# Side-chain swaps in an antibody Fv against dihydroneopterin aldolase

The target is dihydroneopterin aldolase from Betaproteobacteria: MSVRMIARGIAVEMYVGIRDFEYQTPQTVIVNVEAEAALAYRPRDIGECLDYTRMCDFVHAWKDRPHTELVETLLFDVVEFCFADARVTRVDVEILKPTVIAQADAVGVGMRVTRADYQQLRVNRSAT

The starting Fv, numbered sequentially along each chain: VH: DVQLQESGPSLVKPSQTLSLTCSVTGDSFTSASKSWIRKFPGNRLEYMGYVALGGITIYNPSLKSRISITRDTSKNQYYLDLNSVTTEDTATYYCANTYQEYWGQGTLVTVSA VL: DIVLTQSPATLSVTPGNSVSLSCRASQSVPLNFHWYQQKSHESPRLLIKYVFILLSGIPSRFRGRGRGTRFRLSINSVETEDFGMYFCQQQSRQNTTFGGGTKLEIK

The predicted pose of the binder on its target:
Amino acid sequence: MSVRMIARGIAVEMYVGIRDFEYQTPQTVIVNVEAEAALAYRPRDIGECLDYTRMCDFVHAWKDRPHTELVETLLFDVVEFCFADARVTRVDVEILKPTVIAQADAVGVGMRVTRADYQQLRVNRSAT
Amino acid sequence: DVQLQESGPSLVKPSQTLSLTCSVTGDSFTSASKSWIRKFPGNRLEYMGYVALGGITIYNPSLKSRISITRDTSKNQYYLDLNSVTTEDTATYYCANTYQEYWGQGTLVTVSA
Amino acid sequence: DIVLTQSPATLSVTPGNSVSLSCRASQSVPLNFHWYQQKSHESPRLLIKYVFILLSGIPSRFRGRGRGTRFRLSINSVETEDFGMYFCQQQSRQNTTFGGGTKLEIK
């Protein structure tokens, strides 16, 4: 049995990107995330489940971060945040920038990561 | 793998400018911000500031009148200049990446007459 | 502007026992809060980012927790390799600051 924590449309104004104006003006970034976790057969309280409030707090803290050059960095940040809970087995995440391109409502990047994928990613980063 | 290495003089006289170089090797990415941090005798750490791609800088307000952080992306080098030093600027100086996951070895700079 | 106060300044412990290190902020900080370890003659090492996320290669005996103005680093069953200095940090775009440090030493 598994449970999914779903948080869609988490919006934050933050400094992101590599163009000159992006260093001076914050942009809206939208996070969509689902984290799947193994659930104890009879969960007893909210503290035993994934906490979507913590996810929102994490993303909202991006407002105060130093500038982030690549949106892809944010994907990995969300993945790491989710997998910090040992029960998490899979993460689906998208990072979107609405209204950046006139011909699109939003553009962005996404990842689908299993715990096995995540373990391999951590091994590669430790080797650097 | 990313390696950072600080270099520069180990002794600087009061009122002079302290100039250090951080050389980045082992990874070709050049888009990340680099930071300078120093550790005083007595184990106090101070964040000095950073430079981002495109040369945008953010400095610790206490140093803003004396500090300059710059870079040369063609050499993958980052520079710290600290003007008008006093003996209170004696410290070990480190460069580090944006998330401080990678630090250089540090270089001790003594300010003495 | 944001002052981080670490306590105690020195913590003596026998290997095998557990410890908890405190960091208090002068005002509420978001989750941009990190812990570093520095052993003698080494550069600082990032242990925990964003309050509770262990860096790759950091043993699971390390645990971070906290929010607002109160943060803690726990080490379950301290090993001899764990002795050294520990620093907390709040990271912000304009004014990143460190705590004064806690020295963890053998009793």

Every structure and binding effect described here is predicted by computation, not measured.

## Trial 1: VH A52→I

VH A52, in CDR-H2, rests against the target's Y23 (residues without VH or VL are the target's). With isoleucine, predicted affinity falls. The new side chain keeps Y23 and reaches H67, so contact is not lacking; branching next to the backbone may fit awkwardly here. The starting design remains the template.

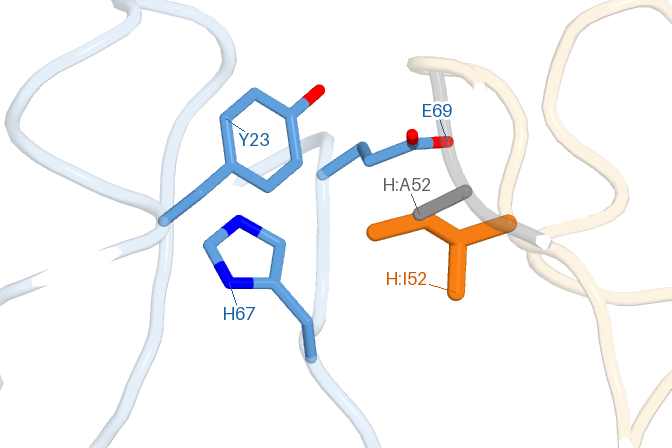
VH A52→I near Y23, H67 and E69, with the old side chain gray, the new one orange and target residues blue. Each close-up shows one of several predicted models, with close polar atoms joined by dashes; the text follows the consensus of the predictions, so the two can differ.

## Trial 2: VH Y99→W

VH Y99, in CDR-H3, lies against R65 and hydrogen-bonds to it. Tryptophan leaves the modelled interaction about level and is not kept. It touches R65 and P66 without the hydrogen bond, perhaps an even trade.

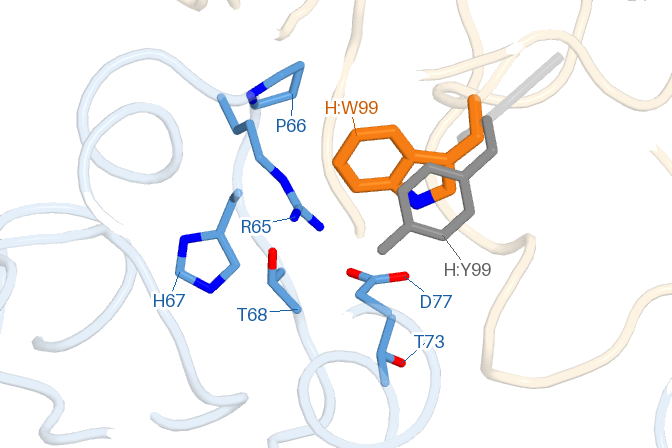
VH Y99→W near R65, P66, T73 and D77.

## Trial 3: VL I53→V

VL I53, in CDR-L2, contacts E80 and F81 on a target helix. Valine comes out ahead in the prediction and enters the template. It retains both partners, and VL Y50 now reaches F81 too. Removing one carbon may let the loop settle more closely around that ring.

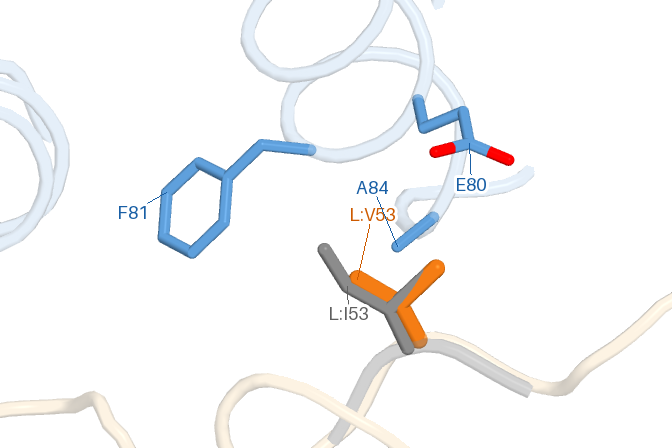
VL I53→V beside E80, F81 and A84.

## Trial 4: VL P30→L and VL L55→M

VL P30, in CDR-L1, touches A61, while VL L55, in CDR-L2, hydrogen-bonds through its backbone to R122. Predicted affinity rises, and both swaps are carried forward.

The new residues preserve those contacts. Elsewhere, VH G54 gains a backbone hydrogen bond to E69 and VH Y99 meets T73, while VH Y50 eases off P66. Replacing a rigid proline may let the interface adjust, but neither swap can be credited alone.

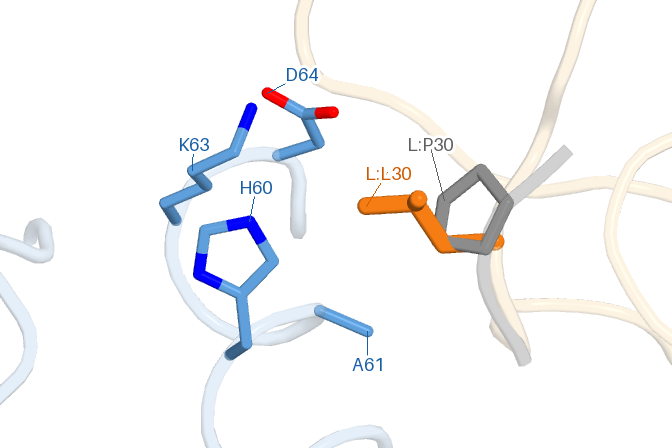
VL P30→L near H60, A61, K63 and D64.

## Trial 5: VH Y99→N and VL R93→D

VH Y99 now leans on T73. VL R93, in CDR-L3, contacts Y15 and shares a backbone-to-backbone hydrogen bond with D64. The variant is a far poorer predicted binder and is dropped.

No reliable pose emerges. Aspartate could be repelled by D64, and asparagine gives up an aromatic surface; either might contribute.

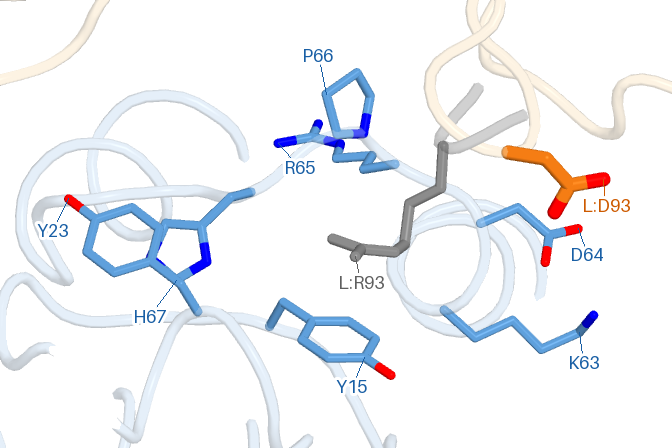
VL R93→D near Y15, D64 and P66, with the variant overlaid on the template's pose.

## Trial 6: VH Y50→R and VH A52→L

In CDR-H2, VH Y50 only grazes P66 and H67, and VH A52 is just as loosely placed against Y23 and E69. Predicted affinity holds steady, so the template stands.

Arginine hydrogen-bonds to the H67 backbone and leucine settles against Y23 and E69, but VL L31 loses F81. Gains and losses may cancel. Evidently VH position 52 can accommodate some bulk.

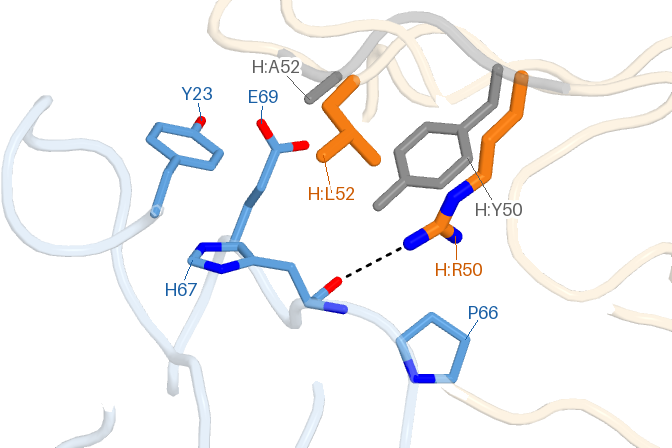
VH Y50→R and VH A52→L near Y23, P66, H67 and E69.

## Trial 7: VL F52→Y

VL F52, in CDR-L2, lies against R54 and F81. Tyrosine makes no clear difference to predicted binding and is set aside. Its ring keeps both neighbors, and the added hydroxyl appears to find no partner.

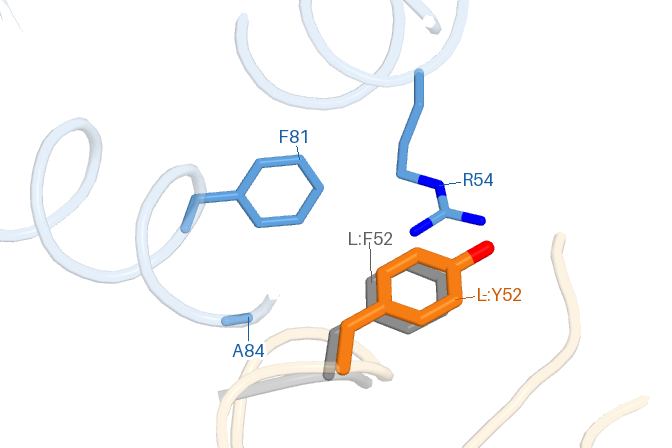
VL F52→Y beside R54, F81 and A84.

## Trial 8: VL Y50→K and VL S92→D

VL Y50, in CDR-L2, contacts F58 and R65 and hydrogen-bonds to the latter. VL S92, in CDR-L3, just brushes D64 and P66. This pair comes out far behind in the prediction and is discarded.

The complex has no dependable pose. Lysine would replace a ring with positive charge near R65, and aspartate would put negative charge near D64. Both are plausible liabilities.

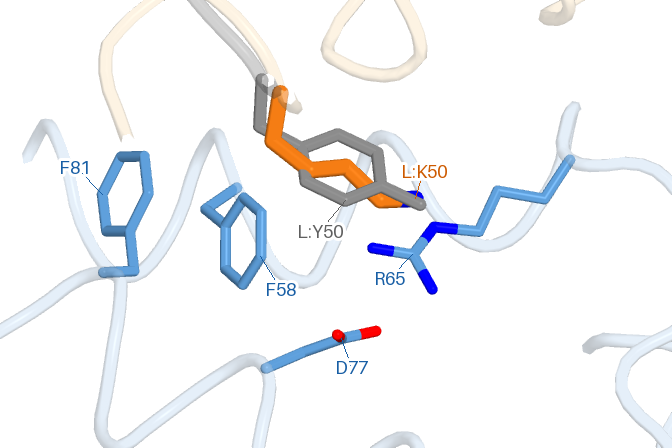
VL Y50→K near F58, R65, D77 and F81, with the variant superimposed on the template's pose.

## Trial 9: VL S56→D

VL S56, in CDR-L2, touches R122 and hydrogen-bonds to its backbone. With aspartate, the modelled interaction is essentially unchanged, and serine stays. A salt bridge to R122 replaces the hydrogen bond, probably gaining little because charged groups pay to shed their water.

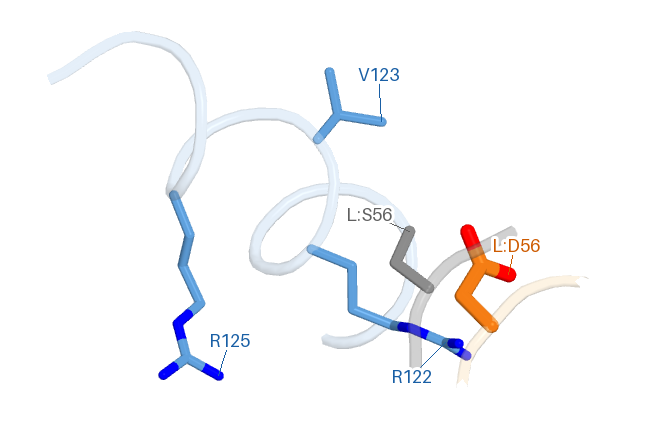
VL S56→D near R122, V123 and R125.

## Trial 10: VH G54→N and VL F52→I

VH G54, in CDR-H2, makes backbone hydrogen bonds to Y23 and E69, while VL F52 contacts R54 and F81. The result is a better predicted binder and becomes the template.

Asparagine lies against Y23 in place of those bonds. Isoleucine leaves R54 and covers F81 and A84, a nonpolar patch that plausibly suits an aliphatic side chain. VH Y50 regains P66, while VH Y99 loses T73 and VL L31 loses F81. Either swap, or both, could supply the gain.

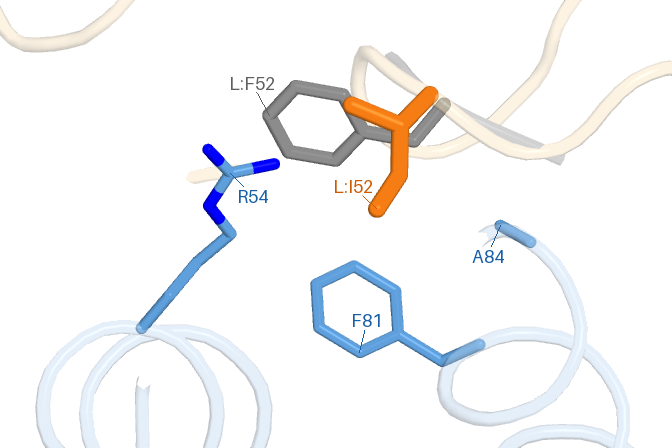
VL F52→I beside R54, F81 and A84.

## Trial 11: VH A52→N and VH L53→I

These CDR-H2 neighbors contact Y23 and E69, respectively. Predicted affinity falls sharply, and neither swap is kept.

Both contacts survive, and VH I53 adds a backbone hydrogen bond to E69. VH N54 bonds to the I18 backbone and VL L31 recovers F81, although VH Y50 loses P66. These changes do not explain so large a drop.

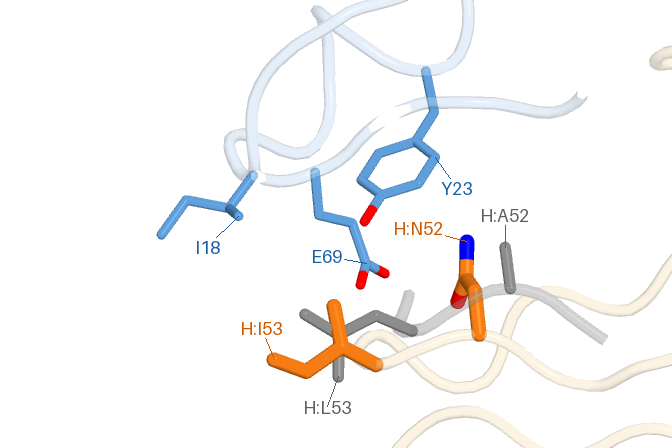
VH A52→N and VH L53→I near I18, Y23 and E69.

## Trial 12: VH A52→N and VL Q91→M

VH A52 touches Y23, and VL Q91, in CDR-L3, touches P66. The variant draws level in the prediction, leaving the template in place.

Each replacement keeps its predecessor's partner. Since asparagine seems tolerated here, the loss in trial 11 more likely stems from VH L53→I or from that particular combination.

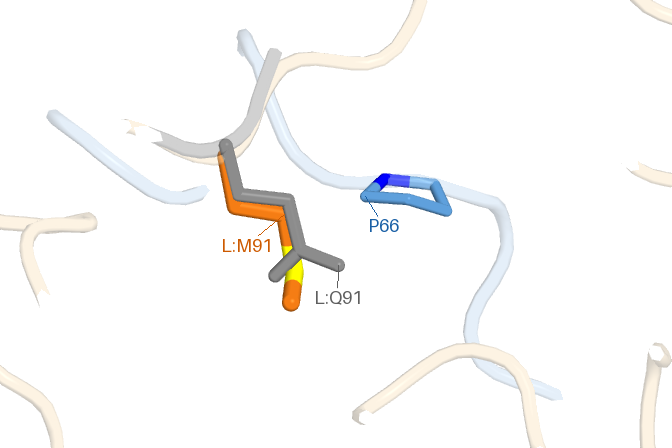
VL Q91→M beside P66.

## Trial 13: VL L30→P and VL R93→K

VL L30 contacts A61 and K63; VL R93 lies against Y15 and has backbone hydrogen bonds with D64. The modelled interaction gets weaker, so the template is retained.

Proline only skims A61 and D64. Lysine keeps one bond to D64 but loses Y15, suggesting that positive charge alone cannot replace arginine. VH A52 and VL Q91 also lose their contacts, while VH L53 gains Y23 and VH Y99 gains R65. The two swaps' shares are unresolved.

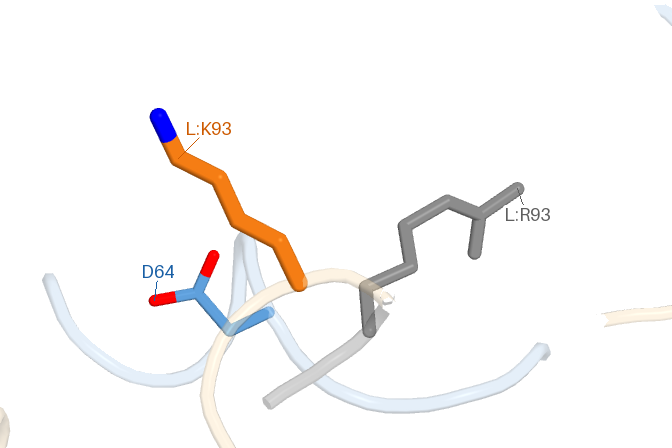
VL R93→K near D64, with the template overlaid on the variant's pose.

## Trial 14: VH Q100→L

VH Q100, in CDR-H3, has no lasting contact with the target. Predicted affinity stays about the same, and glutamine remains. Leucine makes no steady contact either, which likely explains the indifference. Elsewhere, VH I56 picks up Q24 and VH L53 loses E69.

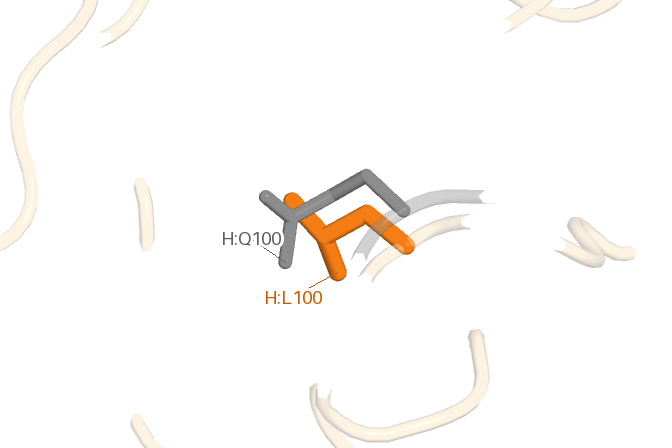
VH Q100→L, with no target residue near enough to draw.

## Trial 15: VL N32→Q and VL R93→F

VL N32, in CDR-L1, touches A61 and hydrogen-bonds to its backbone, while VL R93 engages Y15 and D64. Predicted binding becomes much weaker, and both swaps are dropped.

The Fv takes a different pose: glutamine meets L75 and the G110 backbone, and phenylalanine lies among V71, K97 and V107 to V109. Disturbing two polar anchors together may undermine the original arrangement.

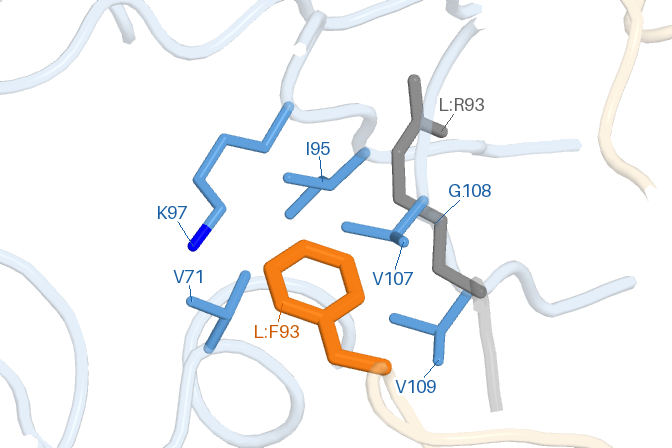
VL R93→F near V71, K97 and V107 to V109, with the template superimposed on the variant's pose.

## Trial 16: VH S33→K and VL L54→F

VH S33, in CDR-H1, hydrogen-bonds to E69, and the backbone of VL L54, in CDR-L2, bonds to R122. This variant is a much poorer predicted binder and is not adopted.

Phenylalanine preserves the R122 bond. Lysine, despite its charge, leaves E69 for the H67 backbone. VH Y50 loses P66, while VH D1 gains T128 and VL L31 gains F81. Lysine may be too long for serine's role, though phenylalanine could also contribute.

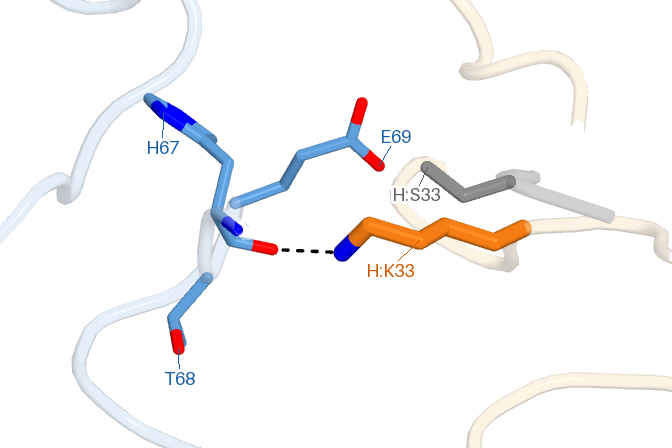
VH S33→K near H67, T68 and E69.

## The resulting design

The best design is the template from trial 10, carrying VH G54→N and VL P30→L, F52→I, I53→V and L55→M. It comes out far ahead of the start in the prediction, with a confidently modelled interface.

Its sequence: VH: DVQLQESGPSLVKPSQTLSLTCSVTGDSFTSASKSWIRKFPGNRLEYMGYVALNGITIYNPSLKSRISITRDTSKNQYYLDLNSVTTEDTATYYCANTYQEYWGQGTLVTVSA VL: DIVLTQSPATLSVTPGNSVSLSCRASQSVLLNFHWYQQKSHESPRLLIKYVIVLMSGIPSRFRGRGRGTRFRLSINSVETEDFGMYFCQQQSRQNTTFGGGTKLEIK

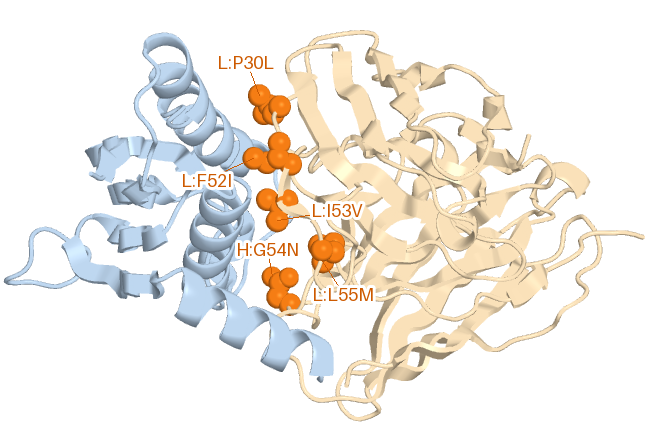
The final complex, with the target pale blue, the binder pale orange and side chains that differ from the start as orange spheres.

## What this target wants from a binder

The predictions favor compact aliphatic side chains against the helix bearing E80, F81 and A84. Valine at VL 53 is the only improvement isolated to one swap. Isoleucine at VL 52 belongs to a favorable pair, as does leucine at VL 30, against A61 and K63. Between these patches, VL L31 covers D57 and F58, and VL Y50 offers an aromatic ring and a hydrogen bond where F58, R65 and F81 meet.

The favored design also keeps its polar anchors: VH S33 to E69, VL N32 to A61, and VL R93 to D64, with that arginine lying against Y15. Framework residues supply salt bridges, VL K49 to E80 and VL R67 to D51 and D57. CDR-H2 covers Y23 through VH A52, N54 and I56, and meets E69 through VH L53.

The predictions argue against isoleucine at VH 52 and, less directly, VH 53. They also discourage acidic residues near D64, lysine at VH 33 or VL 50, and replacing VL N32 or R93, although that evidence comes from paired swaps. An added contact or salt bridge does not by itself raise predicted affinity; fit appears to matter more.